The surface covered by the binder was a patch of helices and loops on the HTH-type transcriptional regulator YodB, from Alphaproteobacteria, where aromatic and aliphatic side chains lay among charged ones. All structures and binding effects here were predicted by computation, and none was measured.

Target sequence: MKRKNCCPIAQALGVLGDKWSLIVLRDVIFGKKRHFNDLLASPEKISTNILSNRLKTLQQESLLCCSVDLENRRSKIYTPTEKAQDLVPVLVELYKWGEKYNDRADTAENPLQE

Starting binder, a 69-residue minibinder: SRASSIRIVRRRMRKLERKMRAIDPRLAEEMIAADEGQEERVEAKAKSEAMRYYFEDYIFAKRMLEYLQ

Predicted complex (target, then binder):
């Protein structure tokens, strides 16, 4: 991260200000997803390139730890750090705001299911 | 406030319960009753992406509710 900015909100957006970083954190923290393929299967359909870049950034920012899966040494496990756990209130407030103002999401999920 | 936050999350959970029941009422009751250790096994029984996505959203809501309480 190389943002030269005194406002803490702007600094946070340098890490979290894209669509995908908070979605990945939601899935790791609340979905308890740990592997690349689990994260790739998100309902929002993140691409491999974007997911790879977001995992790298989140690891560099100490929001995720990456370790080798001892059961499959060619696979990696991503776990949230204490720094990432401090973002739980932010995720909760985004969820609440989205539910409060988000009648289009219900429509998009419903009308095409017939 | 915390109380209004709980109300918003519970409202979402009820919407998701109705959607799950509309697809498969028996599995929906298993999903609603599932503890954290049962979630993966119960999710594997979903026969449609819609059911799986509703259940994943329900899990998010349930864990957010636990955080708020």
């Amino acid at each position: 991260m190389k943002r030269k900015n005194c406002c803490p909100i702007a600094q946070a957006l340098g890490v979290l200000g894209d669509k995908w970083s908070l979605i990945v954190l939601r899935d790791v923290i609340f979905g308890k997803k740990r592997h690349f393929n689990d994260l790739l299967a998100s309902p929002e359909k993140i691409s491999t390139n974007i997911l790879s870049n977001r995992l790298k950034t989140l690891q560099q920012e100490s929001l995720l730890c990456c370790s080798v899966d001892l059961e499959n040494r060619r696979s990696k496990i991503y776990t949230p750090t204490e720094k990432a756990q401090d973002l739980v209130p932010v995720l909760v407030e985004l969820y609440k705001w989205g539910e409060k103002y988000n009648d289009r999401a219900d429509t998009a999920e419903n009308p095409l299911q017939e | 406030s915390r109380a209004s936050s709980i109300r918003i999350v519970r409202r979402r959970m009820r919407k998701l319960e109705r959607k799950m029941r509309a697809i498969d009422p028996r599995l929906a009751e298993e999903m609603i009753a599932a503890d954290e250790g049962q979630e993966e096994r119960v999710e594997a029984k979903a026969k449609s992406e819609a059911m799986r996505y509703y259940f994943e959203d329900y899990i998010f809501a349930k864990r957010m509710l636990e955080y708020l309480q």

The binder's helix 4 lay across target F30, V92 and Y95, while helix 1 met target K96 and E99. Each variant was built on and compared with the reference, the best design up to that point. Mutated positions always belong to the binder.

The variant D57->E/A61->G/L68->E altered three helix 4 residues: D57 hydrogen-bonded to target Y95, A61 packed against it, and L68 rested on target V92. It ranked level with the reference. All three contacts faded, but binder V9 and Y54 picked up target Y95 and N110, perhaps in compensation.

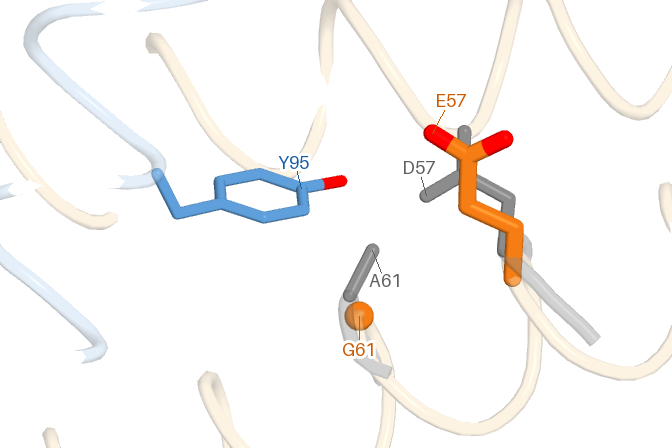
D57->E and A61->G beside target Y95, with old side chains in gray, new ones in orange and target residues in blue. Here and below, any dashes link polar atoms that lie close in one sampled model; the text follows the consensus of the predictions, so the two can differ.

In R12->M/K15->D/E56->D, each original residue formed a salt bridge, R12 and K15 with target E99 and E56 with target K33. Predicted affinity was far lower. No reliable binding arrangement emerged, possibly because E99 had lost both positive partners and faced an acid instead.

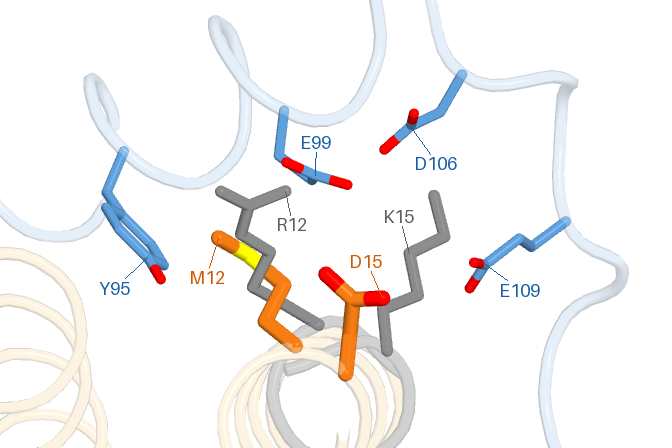
R12->M and K15->D with target Y95, E99, D106 and E109.

I8->H/K19->Y replaced an isoleucine lying against target K96 and E99, and a lysine with no lasting contact. Affinity was expected to stay about the same. Histidine still packed on K96 and hydrogen-bonded to E99, apparently an adequate substitute, while the tyrosine found no partner.

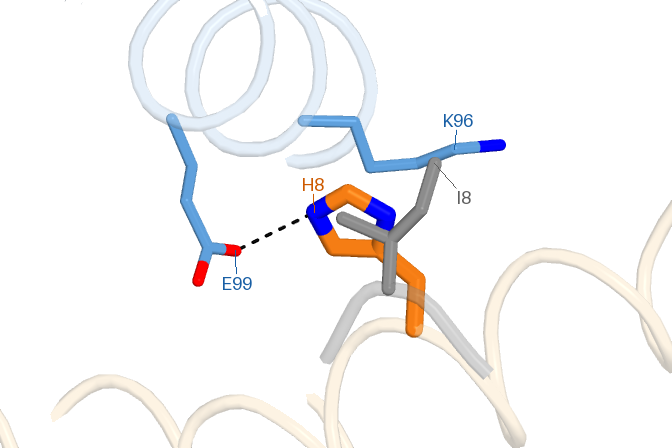
I8->H with target K96 and E99.

R12->M/E36->L/F60->Y changed the arginine on target Y95 and E99, a glutamate paired with target K32, and a ring lying on target R26, F30 and G31. This variant was expected to be a weaker binder. Its placement was uncertain. Two salt-bridging side chains had gone, but the three effects could not be separated.

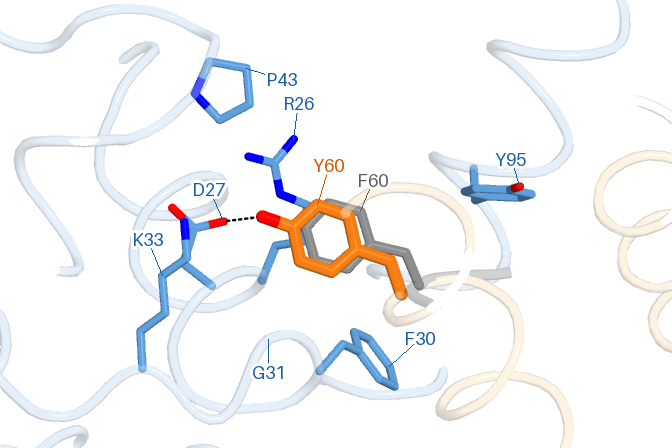
F60->Y with target R26, D27, F30 and G31.

E36->Y/A61->I/M64->F put larger side chains at the partner of target K32, the alanine against target Y95, and the methionine among target F30, V92 and Y95. It ranked much lower. The binder could not be placed with confidence, and crowding of the hydrophobic center was one plausible cause.

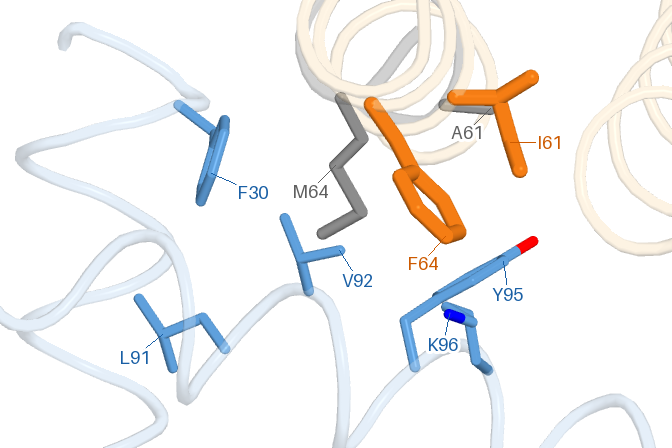
M64->F and A61->I with target F30, V92 and Y95.

R12->E/K19->Q/E36->F changed the partners of target E99 and K32, along with the unengaged K19. The mutations were expected to reduce affinity sharply. No dependable model of the complex resulted, though a glutamate at position 12 would probably repel E99.

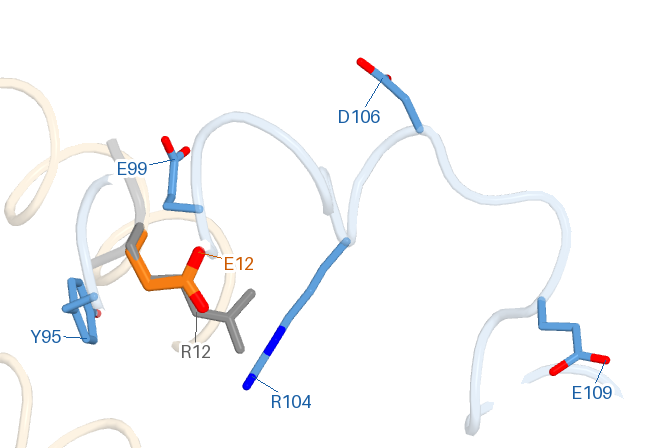
R12->E with target Y95, E99 and nearby loop residues.

In E36->A/E49->D/R63->F, the glutamates had paired with target K32 and K45, while R63 hydrogen-bonded to the backbone of target F30 and lay near the like-charged K32. Predicted affinity fell. The binding geometry was unresolved, although alanine could not have kept the salt bridge, nor phenylalanine the side-chain hydrogen bond.

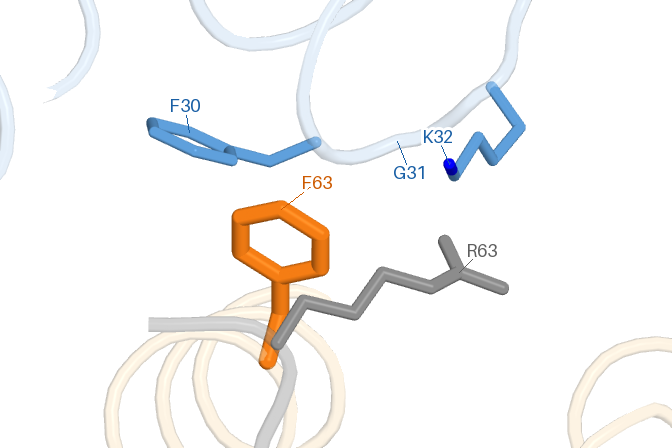
R63->F with target F30, G31 and K32.

S4->E/E40->K involved residues in helices 1 and 3 that made no sustained contact with the target. The pair was expected to enhance affinity, and the variant became the reference. E4 remained unengaged and K40 only brushed target D38. Turning a negative charge positive near that aspartate may have helped, though the contacts offered little evidence.

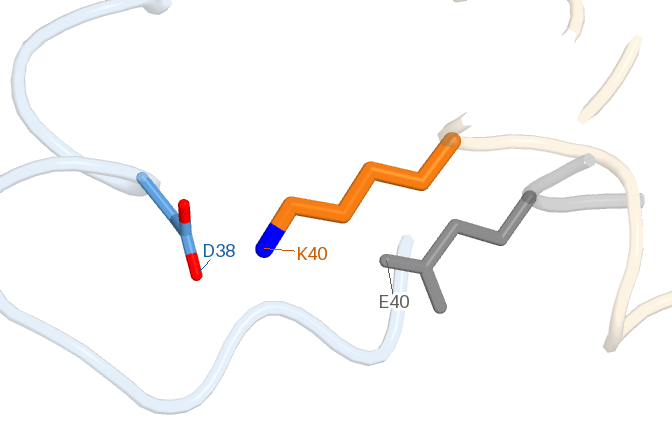
E40->K beside target D38.

E4->R/S5->D/L16->H changed the free E4, a serine hydrogen-bonded to target K96, and a leucine grazing target Y95. The combination was expected to hurt. D5 formed a salt bridge with K96 but sat near the like-charged target E93, and binder I8 and K15 both lost target E99. These costs may have outweighed the new ion pair.

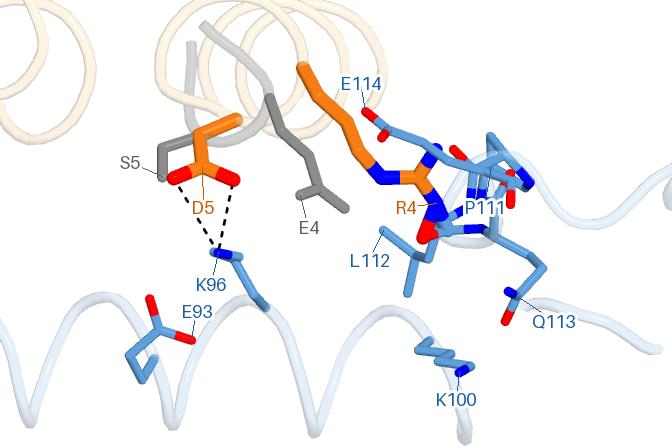
S5->D and E4->R with target E93, K96 and K100.

K19->R/F60->Y/R63->H replaced the idle K19, the ring on target R26, D27, F30 and G31, and the arginine against target F30 and K32. It ranked higher and took over as the reference. Y60 kept the packing and added hydrogen bonds to R26 and D27, H63 held the F30 backbone without the charge repulsion from K32, and R19 just reached target E109. Either helix 4 change could explain the gain, which came despite binder E36 losing its salt bridge and D57 its hydrogen bond. The earlier setback involving F60->Y therefore probably reflected the accompanying mutations.

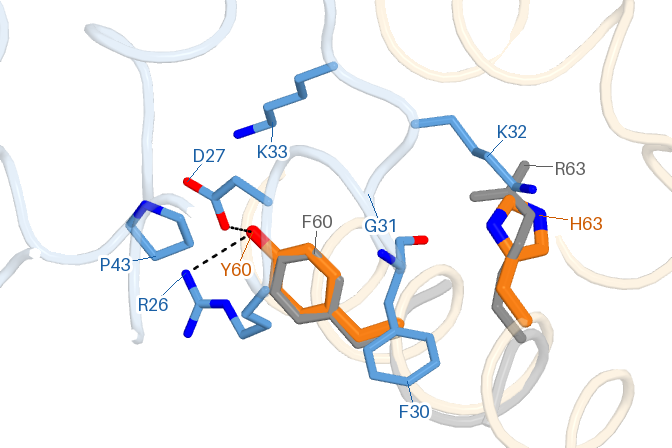
F60->Y and R63->H with target R26, D27, F30 and K32.

In Y53->W/D57->H, the tyrosine had packed on target P43 and K45, and the aspartate no longer had a steady partner. The variant was expected to be a stronger binder and became the reference. W53 lay against target P111, H57 and Y60 against target P43, and binder R12 gained a hydrogen bond to target Y95. Aromatic faces pack well on proline rings, so covering both prolines may have been the advantage.

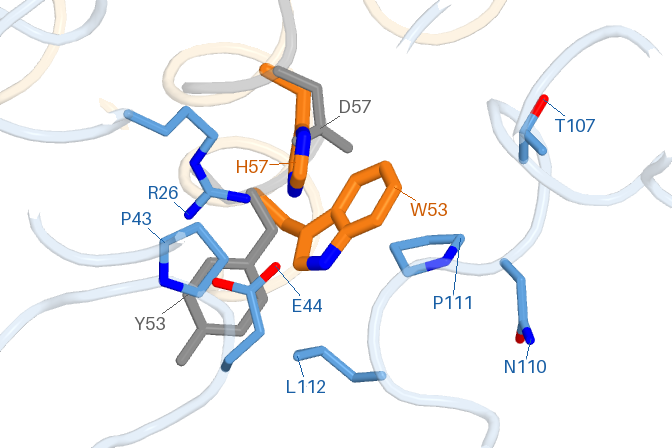
Y53->W and D57->H with target P43 and P111.

R12->L/E36->L put leucines in place of the arginine engaging target Y95 and E99 and the glutamate resting on target K32. Predicted affinity dropped steeply. Both leucines still packed, but position 12 lost its hydrogen bond and salt bridge, and binder I8 and V9 lost contacts too. The arginine's charged tip may have been holding helix 1 in place.

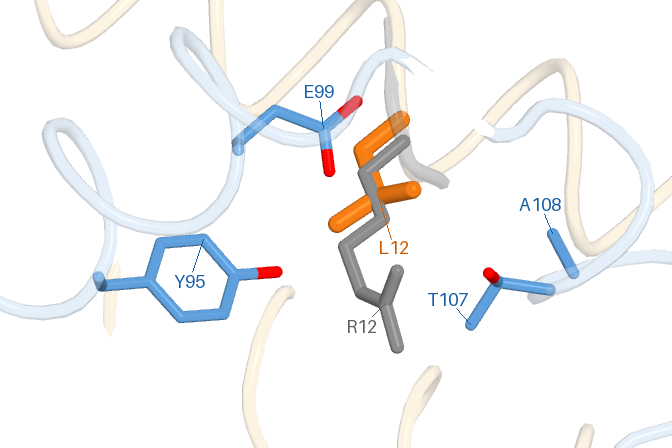
R12->L with target Y95 and E99.

E36->Y/E49->M exchanged the glutamates that packed on target K32 and paired with target K45. It ranked below the reference. Y36 still lay on K32, whereas M49 only skimmed target K45 and E114. Trading two acids for bulky neutral groups may have suited this lysine-rich edge poorly.

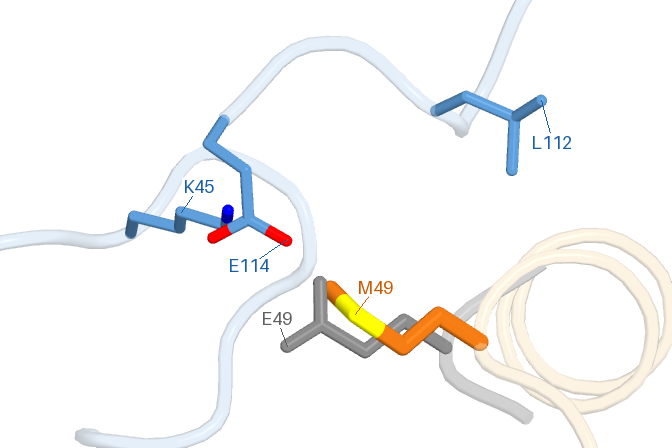
E49->M with target K45, L112 and E114.

R12->K/E49->Q again changed the partner of target Y95 and E99 and that of target K45. Predicted affinity was essentially unchanged. K12 gave up Y95 but kept the E99 salt bridge, suggesting that charge mattered most there. Q49 lost the K45 bridge, so loss of that bridge alone was unlikely to explain the preceding result.

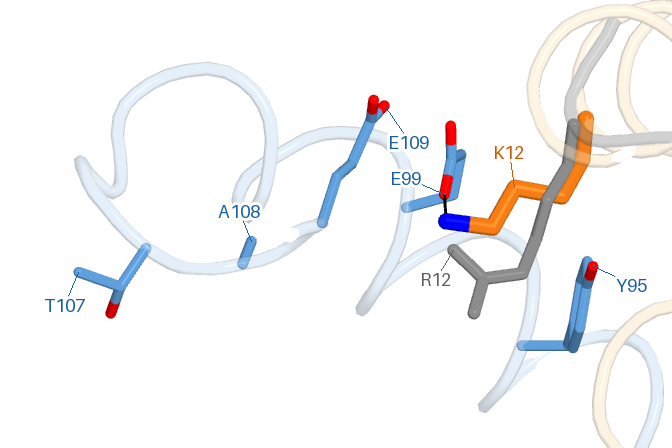
R12->K with target Y95 and E99.

R12->A/E56->D shortened the same arginine and a glutamate that paired with target K33 and packed on target P43. The mutations were expected to reduce affinity. A12 still touched target Y95 and D56 still touched P43, but both salt bridges were gone, and either loss could have been responsible.

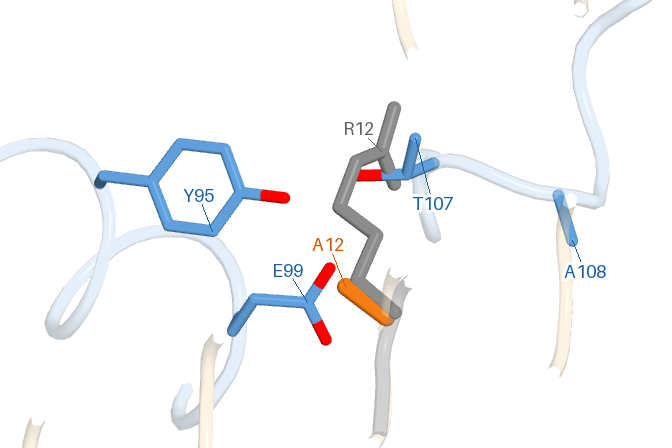
R12->A with target Y95 and E99.

K15->R/L16->I/Y67->W made conservative changes to residues contacting, respectively, target E99 and A108, target A108, and target V88 and V92. The rank barely moved. R15 bridged to both E99 and target E109, and W67 added target P89, but I16 left A108. Gains and losses may have cancelled.

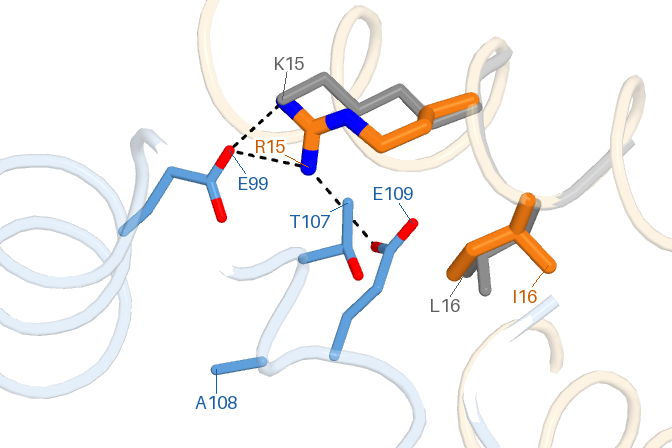
K15->R and L16->I with target E99, A108 and E109.

E4->G/I8->G removed one side chain that grazed target K96 and another that packed on target K96 and E99. This was expected to be a much weaker binder. Neither glycine held a contact, and binder K15 lost its bridge to E99. Besides removing packing surface, two flexible glycines probably destabilized helix 1.

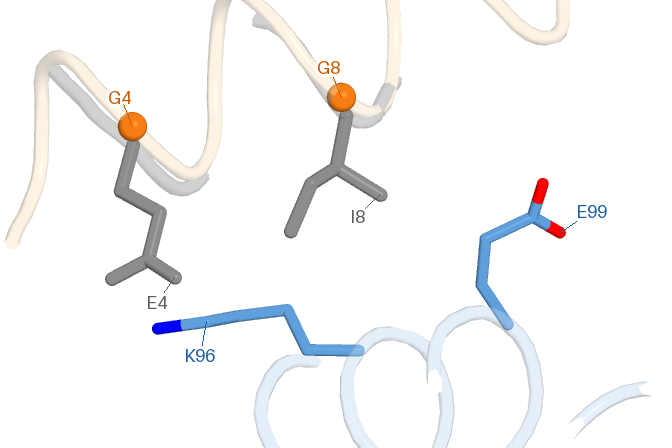
I8->G and E4->G with target K96 and E99.

L16->R/R19->Q changed the leucine on target A108 and the arginine now paired with target E109. It was expected neither to help nor to hurt. Both contacts disappeared and binder R12 lost its hydrogen bond to target Y95, but binder K15 switched from target E99 to E109, perhaps filling in for R19.

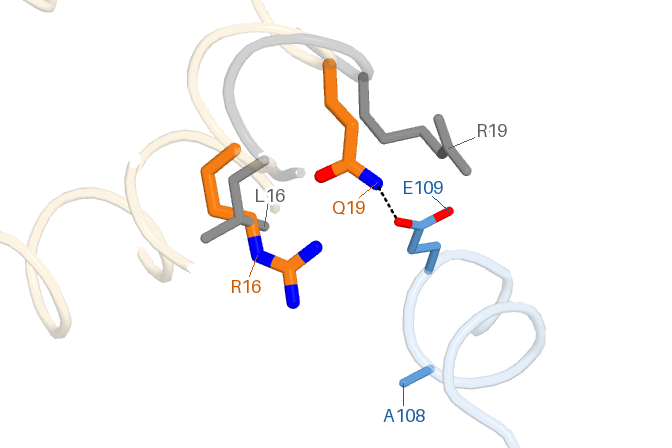
R19->Q and L16->R with target A108 and E109.

The best design overall carried S4->E/K19->R/E40->K/Y53->W/D57->H/F60->Y/R63->H. It ranked far above the starting binder, and its interface was predicted with confidence.

Final sequence: SRAESIRIVRRRMRKLERRMRAIDPRLAEEMIAADEGQEKRVEAKAKSEAMRWYFEHYIYAKHMLEYLQ

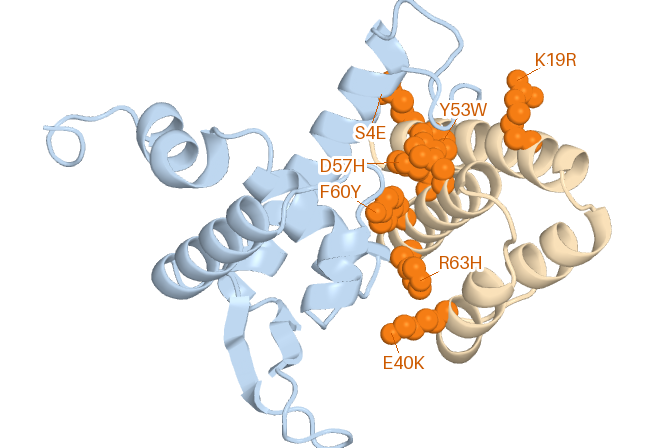
The whole final complex, with the target in pale blue, the binder in pale orange and side chains that differ from the start as orange spheres.

Against this target, the predictions favored a positive residue, arginine or lysine, at binder position 12 to meet target E99. Every variant without one ranked lower, although each carried other mutations. Position 8 needed a side chain able to cover target K96, with isoleucine and histidine both serving.

On helix 4, the favored design kept M64 among target F30, V92 and Y95, a large aromatic at 67 over target V88 and V92, and E56 within reach of target K33. Tyrosine at 60 supplied both packing and hydrogen bonds at target R26 and D27, histidine at 63 fitted beside target K32, and rings at 53 and 57 covered target P111 and P43. On helix 3, lysine at 40 ended up paired with target D38. These gains arrived in groups, so none could be credited to a single mutation.

The predictions disfavored variants with neutral or acidic residues at 12, glycines in helix 1, added bulk at 61 and 64 together, or an acid at 5 near target E93. Replacing E36 with a hydrophobic residue also accompanied a lower rank every time, though it was never tested alone.